Client: An arginine flanked by two isoleucines marks the edge of a strand in my target, a type II toxin-antitoxin RelE/ParE family toxin from Gammaproteobacteria.

The target sequence is: MGNQSTTIRITKTFDNTVDSAISHLALYTNEDDVIDRVIALINHFETHVLDNPYIYSRCIELTQLGVASVREFNYDGFRILYEVQKNRDDSLTIEVLLLLLQNQSIQNQLIEHCLLYK

My starting nanobody is: QVQLQESGGGLVQPGGSLRLSCAASGLEDDDDNMGWFRQAPGKEREFVAMIFSRRGLTDYADSVKGRFTISRDNGKNTVYLQMDSLKPEDTAVYYCAAQDPYELQQRREEAYGSWGQGTQVTVSS

Co-folded model of the target and the binder:
């Protein structure tokens, strides 16, 4: 219950991956419907990760590449990759890194969107 | 120092329409996300709608989706809330709010750092 100050921060890379996901899916279905799905994804992610930032498993693909700090949220055929940062005052910051479609290679998406760790 | 000023509130009959405006100053161009919240007497302030600054994506509370439309004037730092098919339960003080574009807590009032003074909307039945 919530006296804990948890925030969710995104990056420009995340914005770019959102754009890419919308553009890709809009080739196959109505763009407004894709946008509705993405908004629902974001709201569902926010609700669940704020309640329990550590509830979701670490991303296996990144763990195998030596990055064990990244967790993965799966919803409606999307994957959100994020990290939880503990601030000096013990509050938490959730750093949202990438949006992927379920079948996308993480390696290809990192190459496409300029590989930036941290 | 973002400063926000709402206008366009008033008295309207059920089924009527109003258009609220929010003039923003002190924004770094169109950098912030903008949203509308409302507070009815005796109730907590609730999310109504928001528009992302960078993509123009919009989010709506279920209670207003299909009836309300948020939009932004790219050249004027002005955000609008078009309210159609108004119902008595839409009666509230409506607040404009601004949020850092790198926040991802679009529906939580705690994530909005700047607020207007509010404009009254009354739907009489």
């Amino acid at each position: 219950m919530g006296n804990q100050s948890t925030t969710i921060r995104i990056t420009k890379t995340f914005d770019n991956t959102v754009d890419s996901a919308i553009s890709h899916l809009a080739l196959y279905t109505n763009e407004d419907d894709v946008i509705d799905r993405v908004i629902a994804l974001i709201n569902h992610f926010e609700t669940h990760v704020l309640d329990n930032p550590y509830i979701y498993s670490r991303c296996i693909e990144l763990t195998q590449l030596g990055v064990a700090s990244v967790r993965e949220f799966n919803y409606d055929g999307f994957r959100i990759l994020y990290e939880v940062q503990k601030n000096r005052d013990d509050s938490l910051t959730i750093e949202v890194l990438l949006l992927l479609l379920q079948n996308q290679s993480i390696q290809n998406q990192l190459i496409e969107h300029c590989l930036l760790y941290k | 120092q973002v400063q926000l000023q709402e206008s366009g509130g008033g008295l309207v009959q059920p089924g009527g329409s109003l258009r609220l405006s929010c003039a923003a100053s002190g924004l770094e161009d169109d950098d912030d996300n903008m949203g509308w919240f409302r507070q009815a007497p005796g109730k907590e302030r609730e999310f109504v709608a928001m528009i992302f600054s960078r993509r123009g994506l919009t989010d709506y509370a279920d209670s207003v989706k299909g009836r309300f439309t948020i939009s932004r004037d790219n050249g004027k730092n002005t955000v609008y809330l078009q309210m159609d098919s108004l119902k008595p339960e839409d009666t509230a003080v409506y607040y404009c709010a601004a949020q850092d574009p790198y926040e991802l807590q679009q529906r939580r009032e705690e994530a909005y750092g700047s607020w207007g003074q509010g404009t009254q909307v009354t739907v009489s039945s």

How do they meet?

Consultant: Numbering each chain sequentially, that arginine is target R9, which forms a salt bridge with binder D100. In CDR3, binder Y102 and L104 make backbone hydrogen bonds with target I10 and I8. CDR2 lies against helices bearing target D15, D19, I35, I39 and N43. All the structures and outcomes here are computed predictions of the interface, not measurements.

Client: What does Q106→R do in CDR3?

Consultant: It is predicted to weaken binding, so Q106 stays. The glutamine brushes target I42, N43 and E46, while the arginine grazes I10 and E46 without forming a salt bridge. Binder R54 gains a hydrogen bond to target N16, but these contacts don't explain the decline.

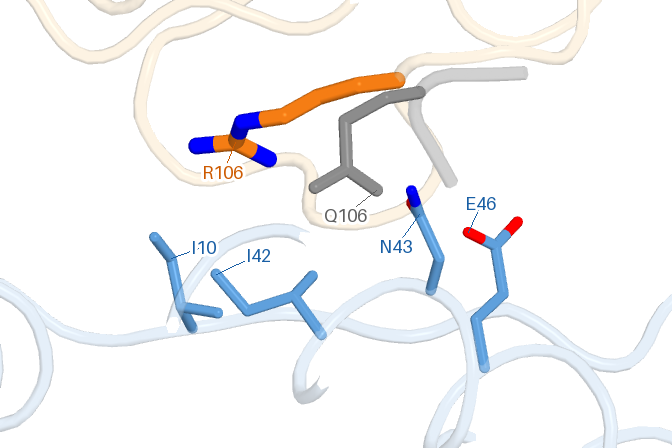
Q106→R near target I10, I42, N43 and E46, with the old side chain gray, the new one orange and target residues blue. Each close-up shows one of several predicted models, with close polar atoms joined by dashes; only those that persist from model to model count as bonds in the text.

Client: And A111→K, further along CDR3?

Consultant: That is predicted to be helpful, and becomes the best design so far. Alanine has no lasting hold on the target, whereas lysine hydrogen-bonds to target T7 and the backbone of T6. Its reach and donor group probably outweigh two losses: binder E103's salt bridge with target R9, and binder Q105's contact with target L50.

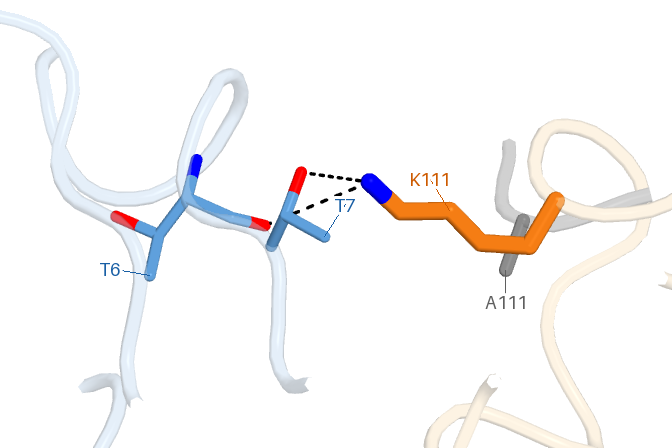
A111→K with target T6 and T7.

Client: How does F52→R fare in CDR2?

Consultant: It scores about level with the best design so far and isn't adopted. Phenylalanine skims target I39 and arginine skims I10, so little seems at stake. Hydrogen bonds from binder Q106 to target N43 and binder K111 to target T7 disappear without evident cost.

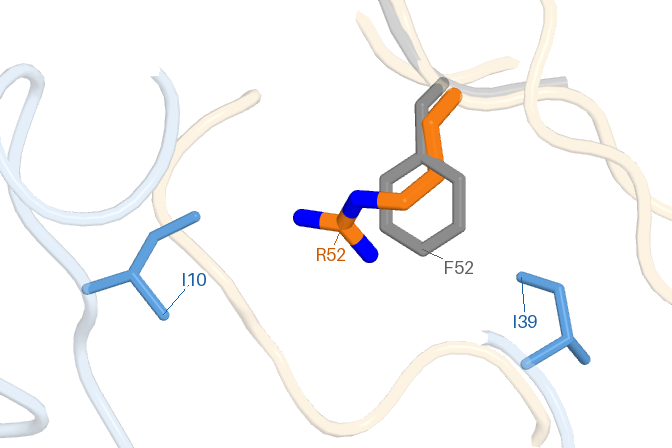
F52→R with target I10 and I39.

Client: Suppose I combine R54→E and L57→W in CDR2 with K111→Q?

Consultant: The variant is predicted to impair binding severely. Glutamate removes a positive charge beside target K12, and tryptophan adds target V38 and I39 to leucine's contacts with I22 and I35. However, glutamine loses the lysine's hydrogen bonds to target T6 and T7, and binder K65 loses its salt bridge with target D36. No single edit can be blamed, and none is kept.

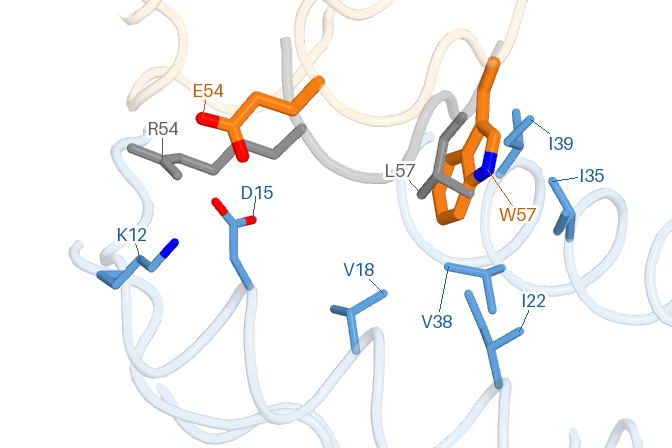
L57→W and R54→E with target K12, D15, V18, I22, I35, V38 and I39.

Client: What about reversing a CDR3 charge with R107→E?

Consultant: It scores far below the best design so far. Arginine only brushes target N43, yet with glutamate the complex can't be placed reliably, so there are no new contacts to interpret. An acid may be unwelcome near the helix carrying target E46, but that is an inference.

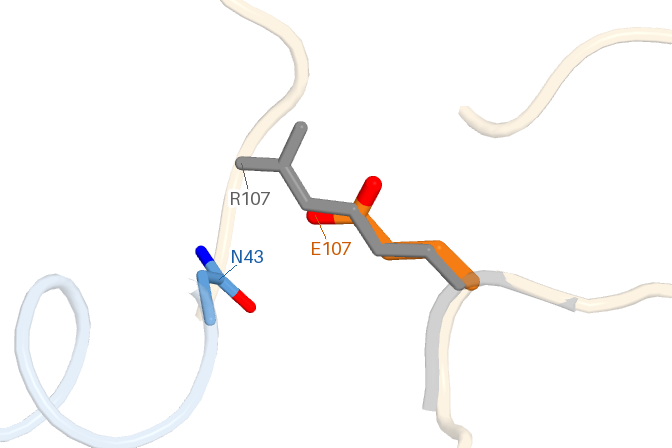
R107→E with target N43.

Client: Does D59→S in CDR2 make a difference?

Consultant: It is predicted to be harmful. Both side chains rest against target I39, but only aspartate hydrogen-bonds to N43, perhaps because serine is too short. The salt bridge from binder R108 to target E46 also goes, as does binder K111's bond to target T7. D59 stays.

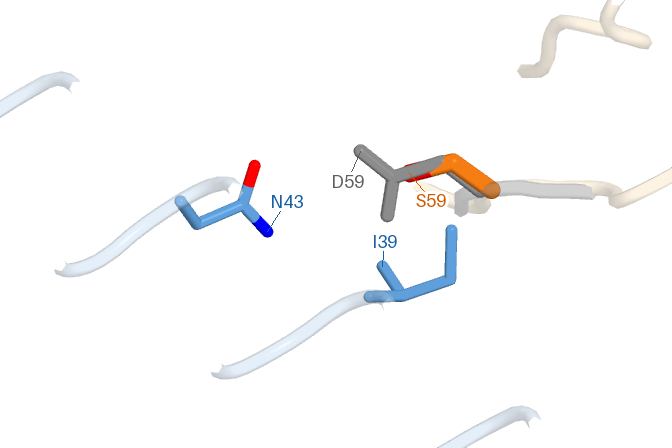
D59→S with target I39 and N43.

Client: Take R54→H, D100→G and Y102→R together.

Consultant: The combination is predicted to weaken binding and is dropped. Histidine gains hydrogen bonds to target D19 and the backbone of D15. Glycine gives up the salt bridge with target R9. Arginine keeps the backbone pairing with target I10 and bridges to E95, but loses tyrosine's packing against I10 and T11 and sits close to R9. Replacing attraction to R9 with repulsion could explain the result, though the edits aren't separated.

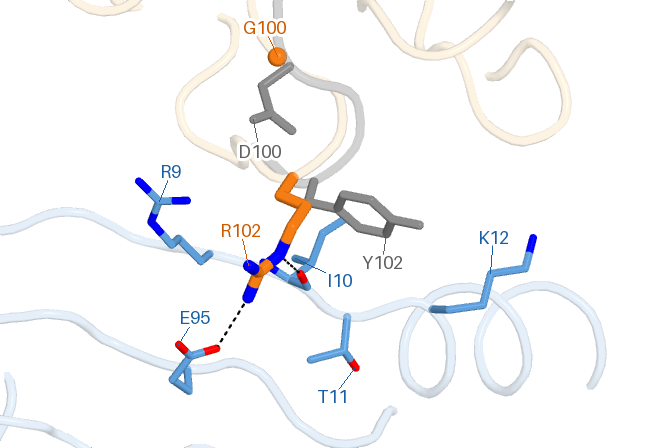
Y102→R and D100→G with target R9, I10, T11, K12 and E95.

Client: How about R55→W in CDR2, with Q105→F and K111→I in CDR3?

Consultant: Predicted binding is much weaker, so all are discarded. Tryptophan trades a salt bridge with target D19 for contact with D15 and V18. Phenylalanine lies against target I42, giving up glutamine's hydrogen bond to the I8 backbone. Isoleucine lets go of target T6 and T7. Each edit removes a polar link, and the losses plausibly add up.

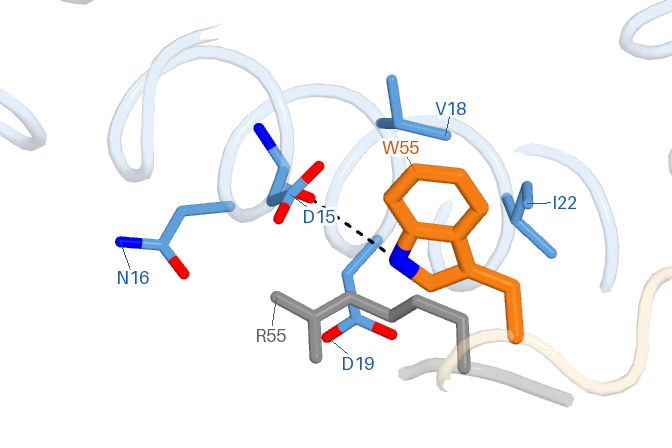
R55→W with target D15, N16, V18, D19 and I22.

Client: And R54→F and T58→M in CDR2, with G113→Q in CDR3?

Consultant: This variant is predicted to strengthen binding, and all three edits enter the best design so far. Phenylalanine settles against target D15 and V18, where arginine put its charge near K12. Position 58 only grazes target I39 either way, and 113 stays clear of the target. Exchanging repulsion for packing at 54 is the likeliest explanation, but that edit isn't isolated.

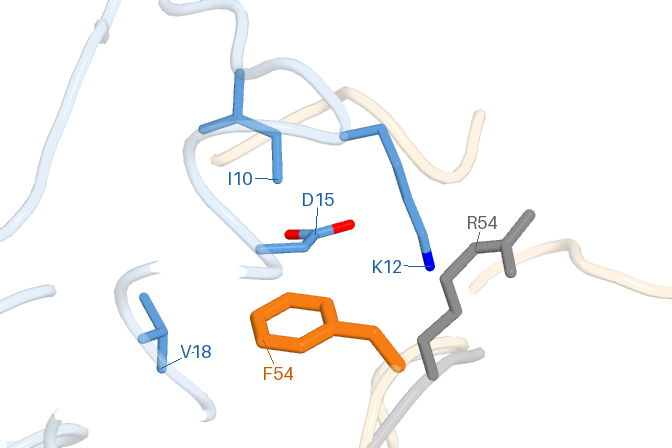
R54→F with target I10, K12, D15 and V18.

Client: What happens with R107→L?

Consultant: It scores below the best design so far, so arginine remains. Both residues touch target N43 only lightly. Elsewhere, binder K65 loses its salt bridge with target D36, and binder K111 its bond to the target T6 backbone. Arginine may matter indirectly, through charge or loop shape.

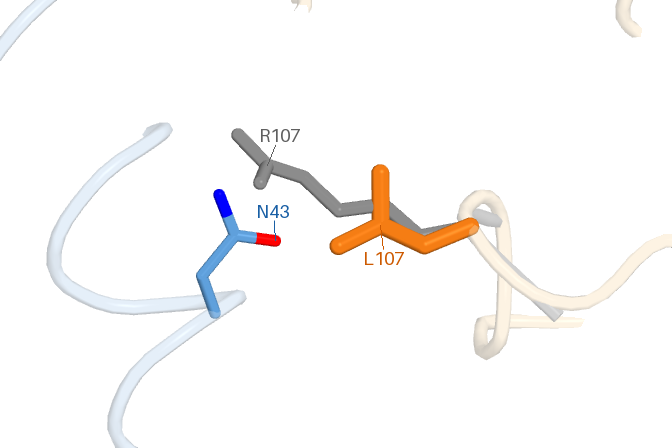
R107→L with target N43.

Client: What does E103→I in CDR3 bring?

Consultant: It is predicted to improve binding and joins the best design so far. Like the glutamate, which no longer bridges to target R9, isoleucine just skirts T7, I8 and R9. Binder Q105 gains packing against target T7, while binder L104 loses target F45. Isoleucine favors an extended backbone and might steady the strand pairing, though the contacts don't establish that.

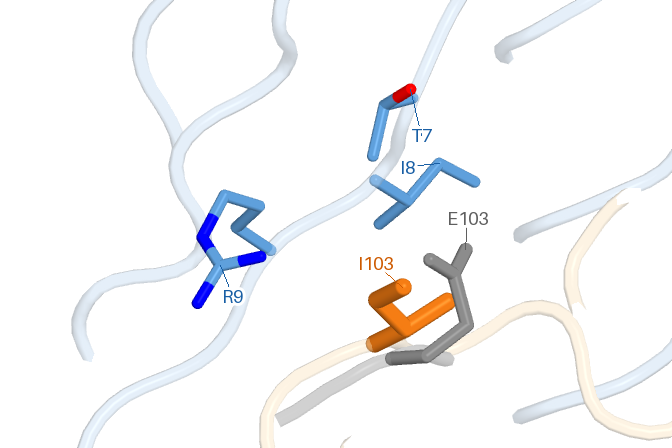
E103→I with target T7, I8 and R9.

Client: Does M58→I change anything?

Consultant: It is predicted to be harmless, with no real gain, so M58 stays. Either side chain has only marginal contact with target I39, which suggests that this position contributes little directly.

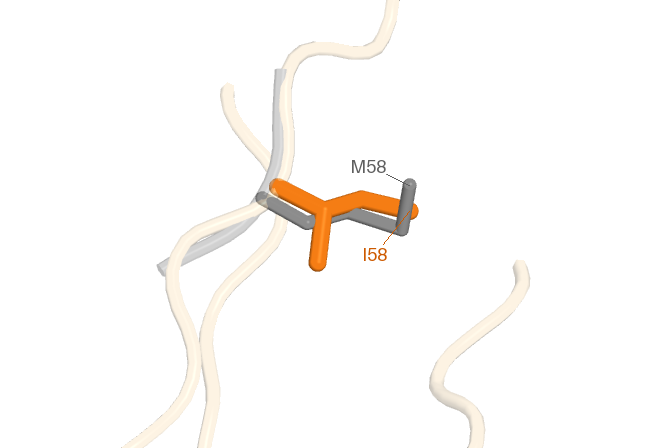
M58→I, with no target residue near enough to be drawn.

Client: Consider F52→V, D59→S and Y102→R as one variant.

Consultant: It is predicted to be very harmful and isn't kept. Phenylalanine now rests against target I39, a contact the smaller valine loses. Serine again forfeits the hydrogen bond to target N43. Arginine preserves the backbone bond to target I10, but sheds tyrosine's packing and brings positive charge beside R9. D59→S is unfavorable alone; the others' shares are unknown.

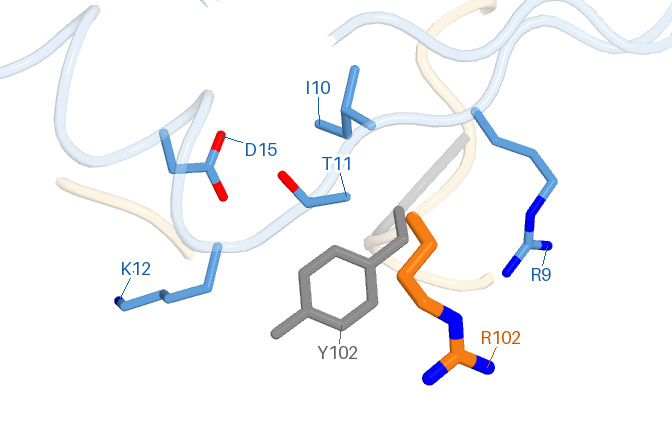
Y102→R with target R9, I10, T11, K12 and D15.

Client: What about R107→L again, now that I103 is present?

Consultant: Once more it is predicted to impair binding, and R107 stays. A faint contact with target N43 gives way to one with E46, and binder L57 loses target I22. Direct contacts explain little, but a preference for positive charge here would fit both the leucine and glutamate results.

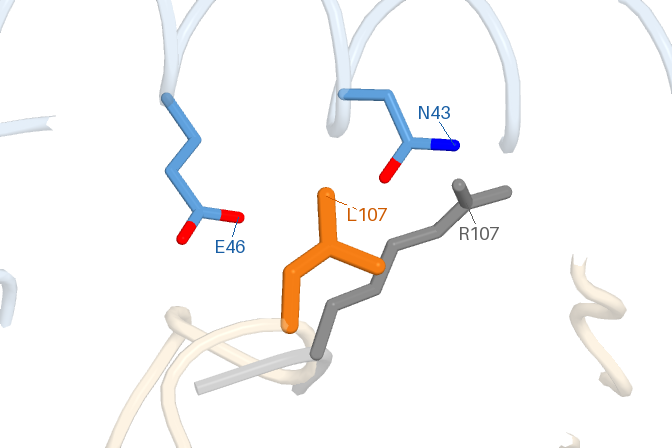
R107→L with target N43 and E46.

Client: How does Q105→Y do on its own?

Consultant: It scores far below the best design so far and is set aside. Glutamine hydrogen-bonds to the backbone of target T6 and I8 and nestles against T7, I8 and E46. Tyrosine ends up at target I39 in a shifted pose, where binder R55 loses its salt bridge with target E31 and binder D59 its bond to target N43. The ring probably cannot reproduce the slim amide's fit beside the strand.

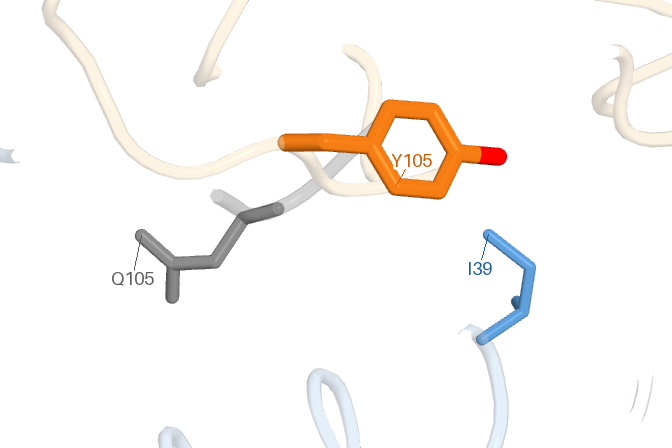
Q105→Y with target I39, the old binder superimposed on the new pose.

Client: And L104→F, Q105→V and R108→K, all in CDR3?

Consultant: Together they are predicted to weaken binding sharply, and none is carried forward. Phenylalanine keeps leucine's contacts with target I8, I10 and I42, and adds F14, F45, E46 and V96. Valine loses glutamine's hydrogen bonds to the target backbone, and lysine loses arginine's light contacts with target Q4, E46 and L50. Losing Q105 is a plausible cause, given the tyrosine result, but F104 can't be judged separately.

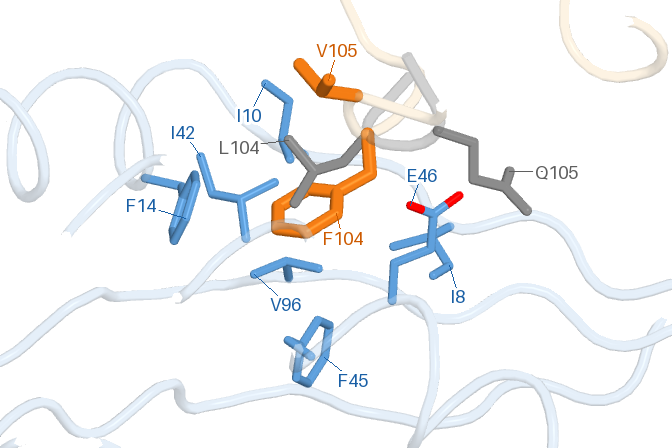
L104→F and Q105→V with target I8, I10, F14, I42, F45, E46 and V96.

Client: What is the effect of L57→M?

Consultant: Predicted binding is essentially unchanged, so leucine stays. Methionine keeps target I35 and I39 but loses I22, while binder R108 gains contact with target E46. This hydrophobic patch seems to accept either medium-sized side chain.

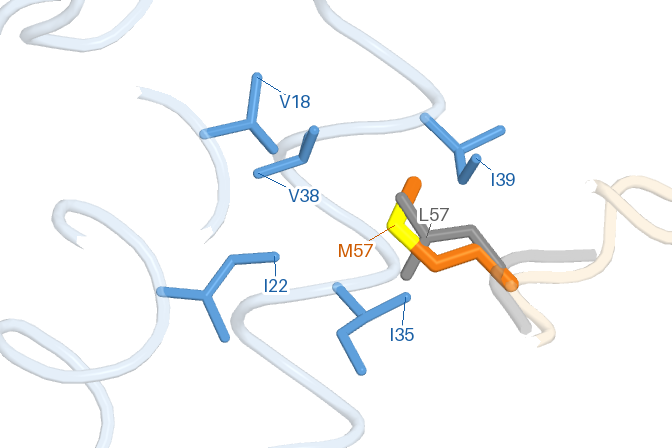
L57→M with target V18, I22, I35, V38 and I39.

Client: Which design is best overall?

Consultant: The one carrying R54→F, T58→M, E103→I, A111→K and G113→Q. It scores far above the starting design, and its interface is predicted with confidence.

Its sequence is: QVQLQESGGGLVQPGGSLRLSCAASGLEDDDDNMGWFRQAPGKEREFVAMIFSFRGLMDYADSVKGRFTISRDNGKNTVYLQMDSLKPEDTAVYYCAAQDPYILQQRREEKYQSWGQGTQVTVSS

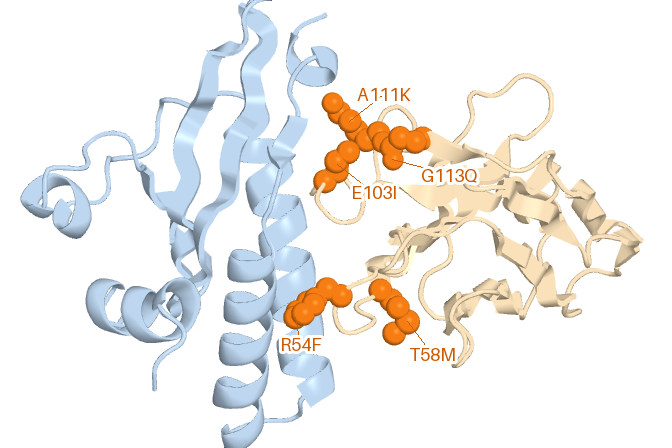
The final complex, with the target pale blue, the binder pale orange and side chains that differ from the start as orange spheres.

Client: So what does this target want from a binder?

Consultant: The predictions favor a CDR3 that follows target T6 to I10. Binder Y102 and L104 supply backbone pairing and hydrophobic packing, Q105 and K111 offer side-chain hydrogen bonds, and D100 provides an acid for target R9. Between them, position 103 prefers isoleucine to glutamate. Glutamine at 106 and arginine at 107 are also favored, despite their modest contacts.

In CDR2, the best design sets hydrophobic F52 and L57 against the target patch of I22, I35 and I39, with methionine tolerated at 57. Binder D59 reaches target N43, and binder R55 pairs with target D19 and E31. An uncharged ring at 54 lies along target D15 and D19, though its support comes from a combined edit.

The predictions argue against an acid or leucine at 107, arginine at 106, serine at 59 and replacing the amide at 105 with a ring. More tentatively, they discourage positive charge beside target R9 or K12, and extra hydrophobic contact gained at the expense of hydrogen bonds to the target's strand.